Researcher: The target is an FAD-binding FR-type domain-containing protein from Bacteroidota.

Target sequence: MPKTPKWMADAFEALFSGSYHPVQVTYTEMLTKTFKKVRFEGDLSKIKKHFSAGNIIEFRVSDTQFRHYTPSYFNQEKGVCEVLFYVHNQGVGSKWVEQLKVGDNYKLIGPGGKTALRTDVDFHFIFGDETSLGLMECLTREIPENYYCLAELDDKNLNIADELDFEIETCKKSTINKAQYAIEKTKEFLNNYQGNKENIAFYLTGNAKSIANLRNTLTKLGINQKTQIQTEPYWVEGKQGL

Starting minibinder: MNFPSSFLYRIVRRLLDEYEEKGEELPDFSKERYERFDDAYDDPEADDFEEVMEEVAQFLADYYERNQ

Predicted complex (target, then binder):
Amino acid sequence: MPKTPKWMADAFEALFSGSYHPVQVTYTEMLTKTFKKVRFEGDLSKIKKHFSAGNIIEFRVSDTQFRHYTPSYFNQEKGVCEVLFYVHNQGVGSKWVEQLKVGDNYKLIGPGGKTALRTDVDFHFIFGDETSLGLMECLTREIPENYYCLAELDDKNLNIADELDFEIETCKKSTINKAQYAIEKTKEFLNNYQGNKENIAFYLTGNAKSIANLRNTLTKLGINQKTQIQTEPYWVEGKQGL
Amino acid sequence: MNFPSSFLYRIVRRLLDEYEEKGEELPDFSKERYERFDDAYDDPEADDFEEVMEEVAQFLADYYERNQ
């Protein structure tokens, strides 16, 4: 479990204050029993690096723990950040999300991470799970038609599809062979894809083991990891955060 | 020390970008060291993940102590 000593977290906050941005919760809504939409607002004008769809932000969710998320919407000029949270786990992050209410004040950390919308490709393959739906929304807002979103969702969470403004294909999770069914869907997609496979950008997100298995499959099928695949692990089985 | 890997990555990228703008290399942070960090960031279940993150966190702590 990744923890940061409080004195060090406090020292880095002071040292890197340009990456910490005060925000207030201005809107919350439970879209389903397990998904919470939260809007944060504040002065984001000091962010020097332009936010690109897919970039992550972080919140300090306890004295010793941080969690990162991909905003479903981010507008630096208006000072607005929205996150679609998956609220089912009993860990520190899920408890923090459950308690978010209008008027609460936090510091938004970022933007950062490796994942960003590719603008130099013909098609976008976006993989994830319940933790990835905000990233899918953020990316697809910028991509009018040439995308494929594949989400591993538990059956109890399938009703979120009715709340989304973008198309997803869903598949079951496998506890034995992580990403087994997503791999099957991915092979089907590649077999049917009519364009130049070298011009597909892949975004692999969510569970770290699922990401690794799908990435390994893609590279065995000739997809170039360094030029075509971006990854953003949000969680690891049995761990509280990354 | 246990910093979030995304936080470490953001800081390292900022430093590398600053040094590249000056036409310089970041002292004590070789290309090989960066590639190992970059690979570990993508695979948090790798056996060396915690070791790599701790090494980078220590590098950053040392760097900012020396450079204020």

Modeller: Every structure and binding outcome here is a computed prediction, not a measurement.

Researcher: Is the binder's I11L variant predicted to bind better, worse or the same as the start?

Modeller: About the same, so the start remains the current lead. In helix 1, leucine keeps isoleucine's contact with target F16 and adds F12 and L15. The binder's N-terminal loop loses some packing, perhaps offsetting that.

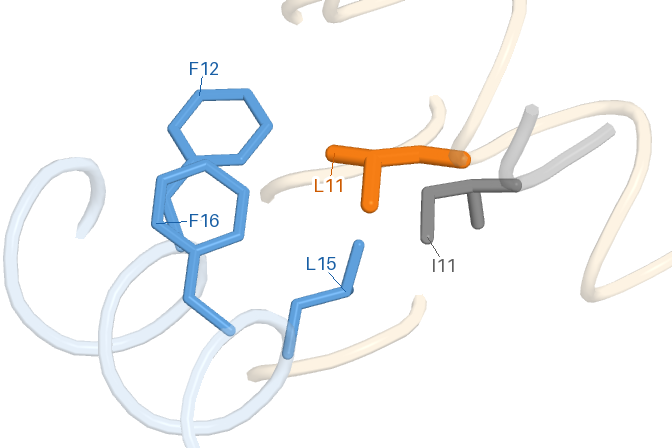
I11L beside target F12, L15 and F16, with the old side chain gray, the new one orange and target residues blue. Dashes in these pictures mark polar contacts in a single prediction; some don't hold up in repeat predictions, and the text doesn't count them.

Researcher: Does F7L+Y41V retain, exceed or fall short of the current lead's predicted binding?

Modeller: It exceeds it and becomes the current lead. In helix 1, position 7 loses a backbone hydrogen bond to target E58 but extends its packing from F12 to T4, M8 and F66. In helix 2, valine gives up tyrosine's contacts with target K114 and E232 and only grazes P233. Neither edit can be credited separately.

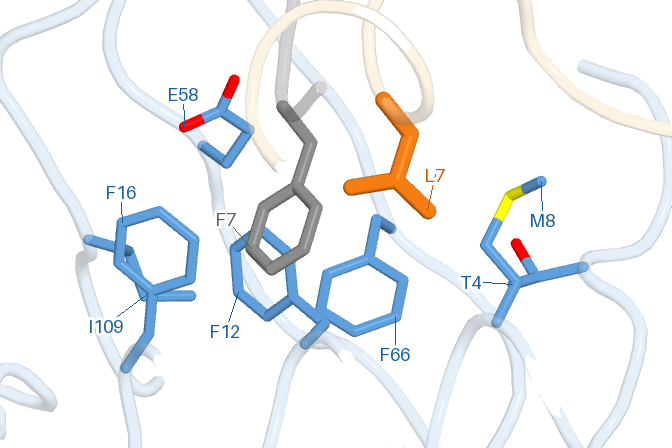
F7L among target T4, M8, F12, E58 and F66.

Researcher: True or false: F3R+Y64L strengthens predicted binding.

Modeller: False; it gets far weaker, and the binder has no reliable placement. Its loop residue F3 lay against target P5 and M8, and Y64, in helix 3, against target A11 and L15. A charged arginine probably suits that nonpolar surface poorly, though either edit could be responsible.

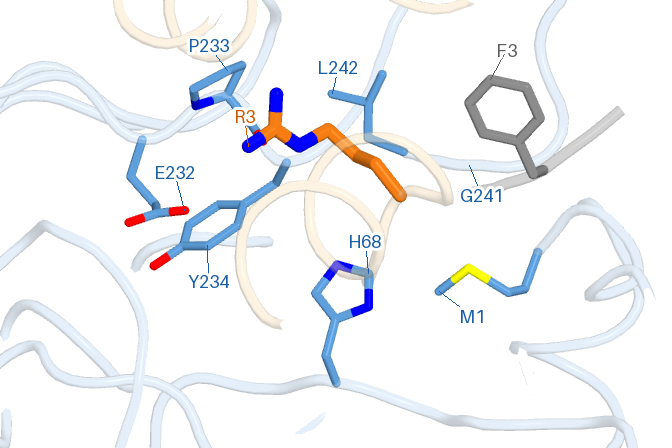
F3R overlaid on the current lead's pose, with target H68, P233 and L242.

Researcher: Is R10L+Y64V expected to strengthen the binder's hold?

Modeller: Yes, greatly, and this candidate becomes the current lead. Position 10, in helix 1, trades a salt bridge with target E58 for packing against I56 and G112, while binder S6 gains a hydrogen bond to that glutamate. The smaller V64 meets target F12 and L15. Better nonpolar fit at either site may explain the gain.

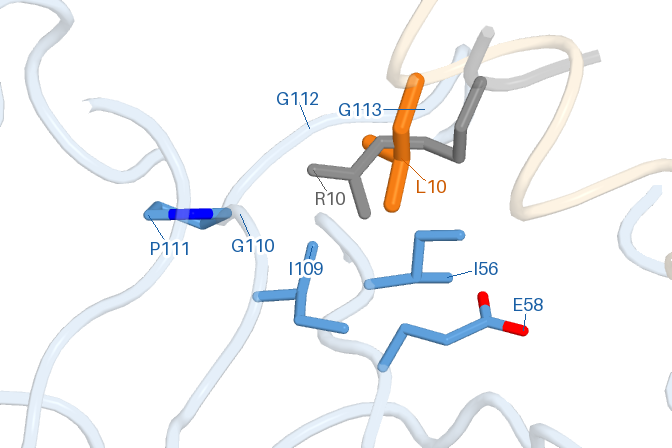
R10L near target I56, E58, I109 and G112.

Researcher: Is Y9E+D42S predicted to be better, worse or the same?

Modeller: Worse. In helix 1, glutamate hardly reaches target G113 and K114, where tyrosine rested. In helix 2, serine replaces aspartate's salt bridge to that lysine with a hydrogen bond. Both edits plausibly loosen the grip on it.

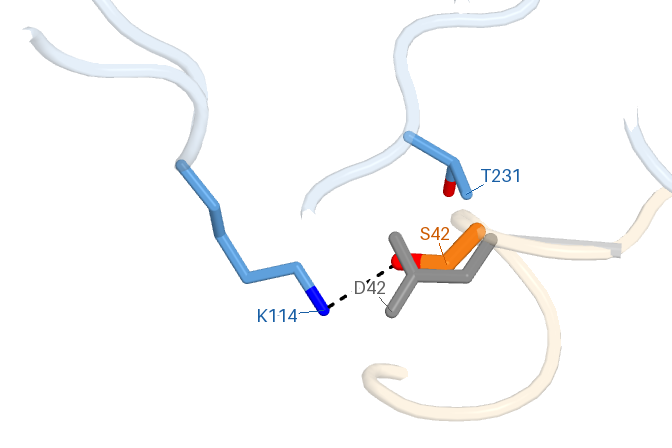
D42S with target K114 and T231.

Researcher: Does R14M retain, exceed or fall short of the current lead's modelled binding?

Modeller: It retains it, and is not carried forward. This helix 1 arginine hydrogen-bonds to target S19 and the G18 backbone, whereas methionine simply leans on S19. Those bonds may add little, perhaps because water competes for them.

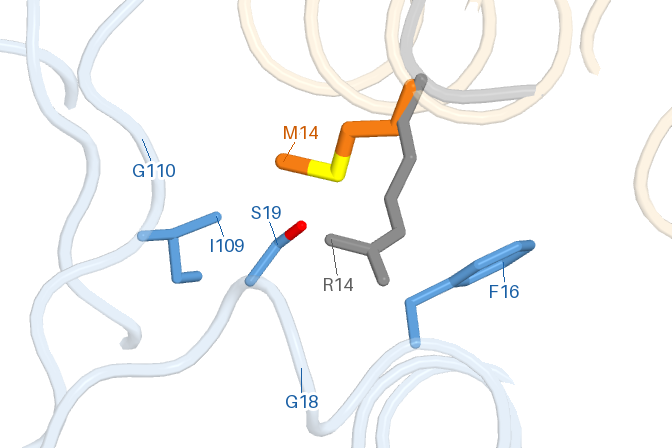
R14M beside target F16, G18 and S19.

Researcher: True or false: P4W+Q68I improves computed binding.

Modeller: False; it becomes far weaker. The loop proline sits against target F66 and L242, while tryptophan lies on M8 and F12 instead. Binder position 68 has no stable target contact either way, so the bulky tryptophan is the likelier cause.

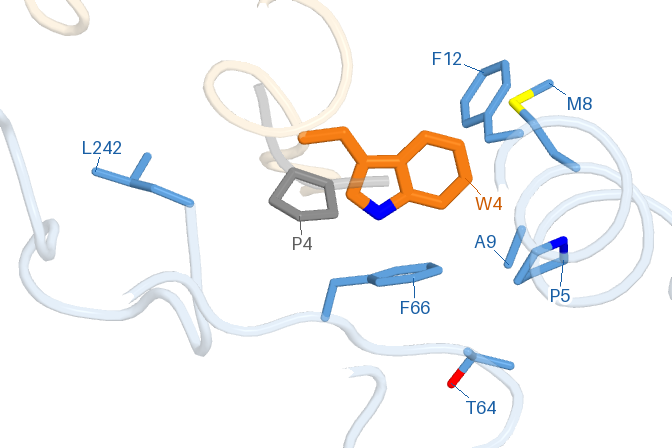
P4W among target M8, F12, F66 and L242.

Researcher: Does L7M+E21L strengthen the predicted hold?

Modeller: No, it weakens greatly, and the binder shifts. Position 7 leaves target F12, E58, F66 and I109 for P5, M8 and A9. Further along helix 1, leucine cannot keep E21's salt bridge with target K48. This candidate alone cannot separate the two effects.

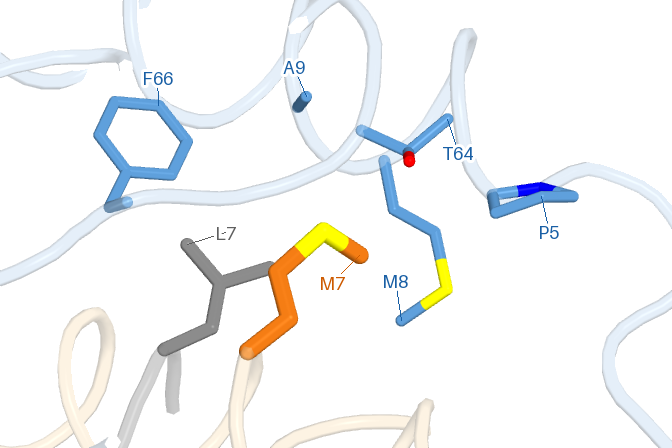
L7M near target P5, M8 and A9, with the old binder overlaid on the new pose.

Researcher: Is predicted binding better, worse or the same with F3Y+Y9R?

Modeller: Far worse. Binder Y3 keeps target M8 but loses F12, and binder R9 leaves target G113 and K114, merely brushing E232. A hydroxyl on a nonpolar patch and a positive charge near lysine could each be costly.

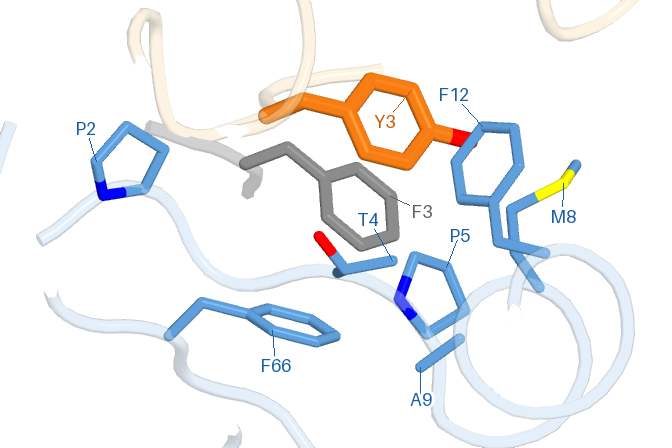
F3Y near target M8, F12 and F66.

Researcher: Does L15V+V41A match, exceed or fall short of the current lead's computed binding?

Modeller: It falls short. Binder position 15, in helix 1, still touches target F16, and position 41 still skims target P233. Both side chains shrink, but the contacts don't explain the drop.

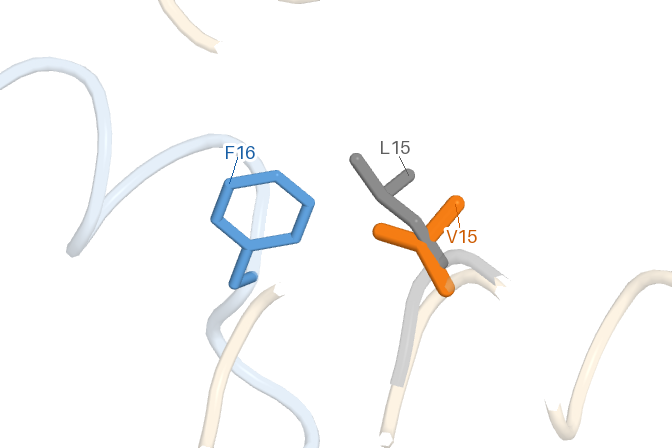
L15V beside target F16.

Researcher: True or false: I11P+V64L strengthens modelled binding.

Modeller: False; it is far weaker. Proline loses target F16 and, lacking a backbone NH, probably disturbs helix 1. The larger L64 keeps target F12 but exchanges L15 for W7, M8 and A11, so it may contribute too.

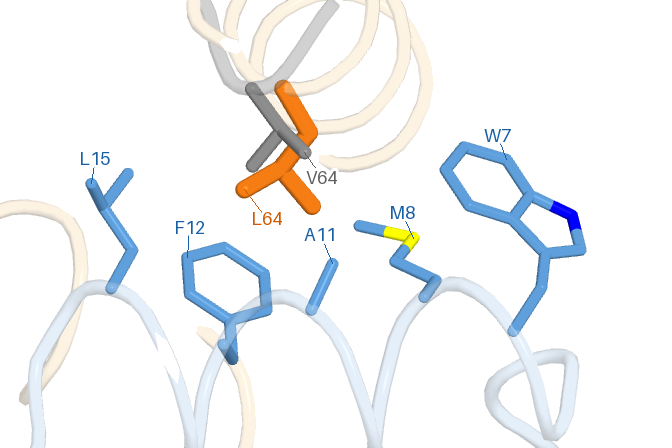
V64L among target W7, M8, A11, F12 and L15.

Researcher: Is L7M alone expected to tighten the hold?

Modeller: No, predicted binding stays roughly where it was, and the current lead stands. Methionine loses target F12 but keeps E58, F66 and I109. That suggests the large loss with L7M+E21L comes from E21L or from the combination.

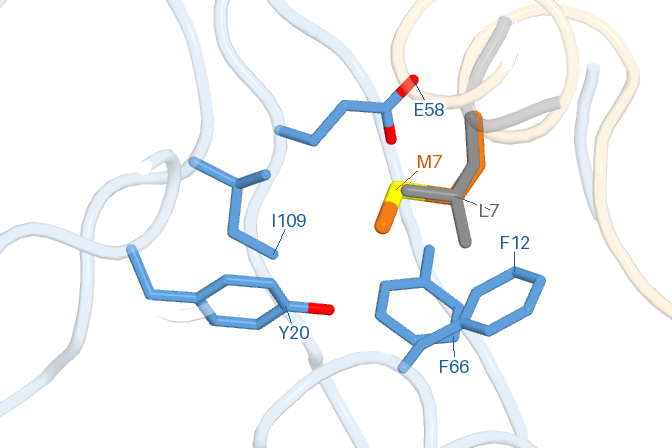
L7M with target F12, E58, F66 and I109.

Researcher: Is L15I+A57G predicted to bind better, worse or the same?

Modeller: The same, and neither edit is kept. Isoleucine preserves leucine's size and its contact with target F16. Binder position 57, in helix 3, makes no lasting target contact with either residue.

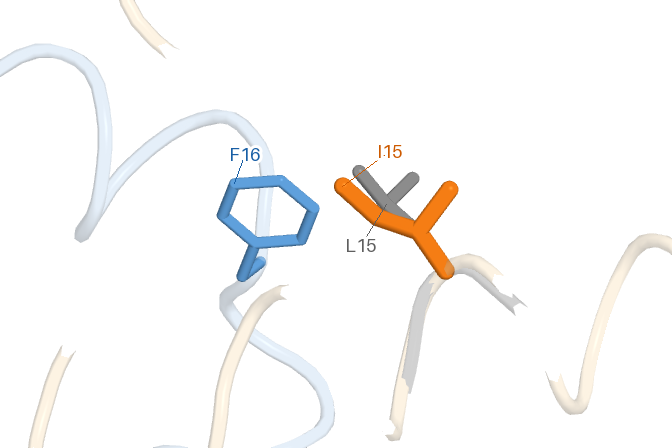
L15I beside target F16.

Researcher: Does L7F retain, exceed or fall short of the current lead's predicted binding?

Modeller: It exceeds it and becomes the current lead. The restored phenylalanine meets the same target residues, F12, E58, F66 and I109, and its ring may fill this partly aromatic site more fully. Binder L10 and V64 also gain packing. This hints that Y41V drives the gain from F7L+Y41V, although the surrounding residues now differ.

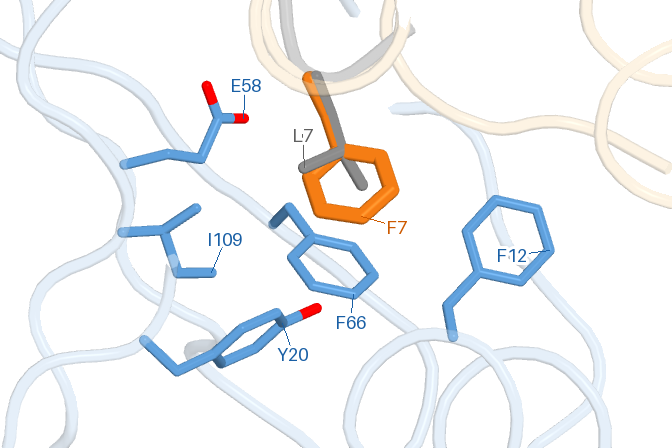
L7F among target F12, Y20, E58, F66 and I109.

Researcher: True or false: S6T+Y63F strengthens computed binding.

Modeller: False; it drops sharply. In helix 1, threonine keeps serine's hydrogen bonds to target E58, H68 and the L242 backbone. In helix 3, F63 keeps target F16 but loses L15. Binder F7 and L10 both lose target I109, possibly through crowding by threonine's methyl, but the missing tyrosine hydroxyl could also matter.

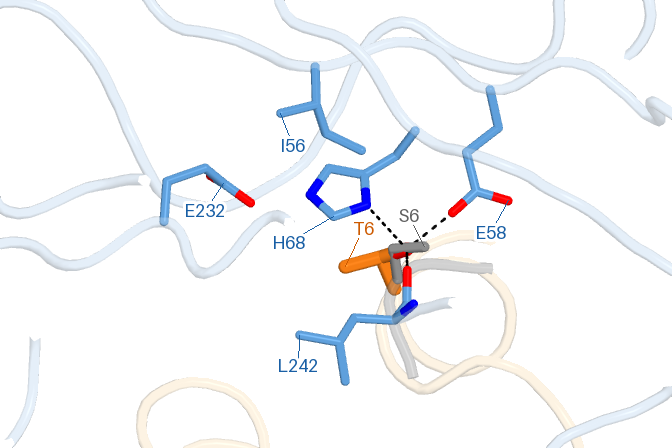
S6T with target E58, H68 and L242.

Researcher: Does Y9I+F49D strengthen the modelled hold?

Modeller: No, it is far weaker, with no dependable bound arrangement. The edits remove the ring lying on target G113 and K114 and put a charge where F49, in helix 3, met target L242. Either loss of aromatic packing could be responsible.

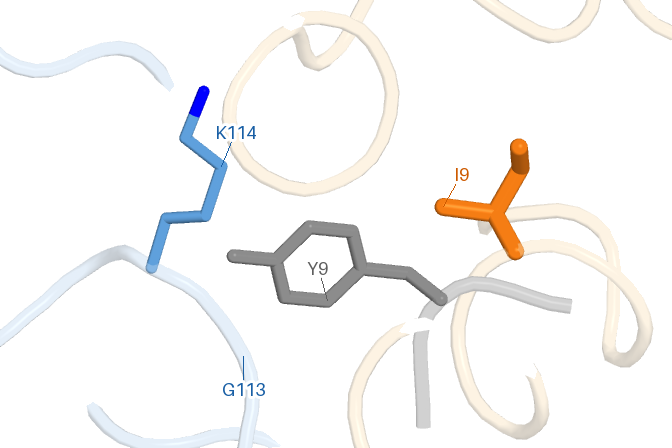
Y9I overlaid on the current lead's pose, with target G113 and K114.

Researcher: Which candidate ranks best overall?

Modeller: The one differing from the start by R10L+Y41V+Y64V. It is predicted to bind far better, with a confidently modelled interface.

Its sequence: MNFPSSFLYLIVRRLLDEYEEKGEELPDFSKERYERFDDAVDDPEADDFEEVMEEVAQFLADYVERNQ

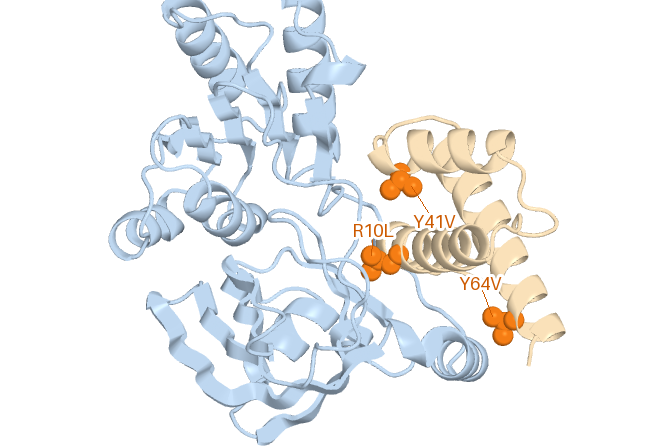
The final complex, with the target pale blue, the binder pale orange and the R10L, Y41V and Y64V side chains as orange spheres.

Researcher: What does this target want from a binder?

Modeller: The predictions favor a nonpolar center: phenylalanine at binder positions 3 and 7 against target F12 and F66, leucine at 10 against target I56 and I109, and compact valine at 64 against the target helix bearing F12, L15 and F16. Binder I11, L15 and Y63 also cover target F16, while binder P4 and F49 cover target L242.

Around that center, they favor a small hydrogen-bonding serine at 6 for target E58 and H68, tyrosine at 9 and aspartate at 42 for target K114, and glutamate at 21 for target K48. Valine appears to suit position 41 despite little contact, and position 14 tolerates methionine.

They argue against charge at 3, 9 or 49, bulk at 4, proline within helix 1, and removing the acids that face target K48 and K114. Even conservative edits such as S6T+Y63F can be costly. These warnings all come from paired edits, so each position's share remains an inference.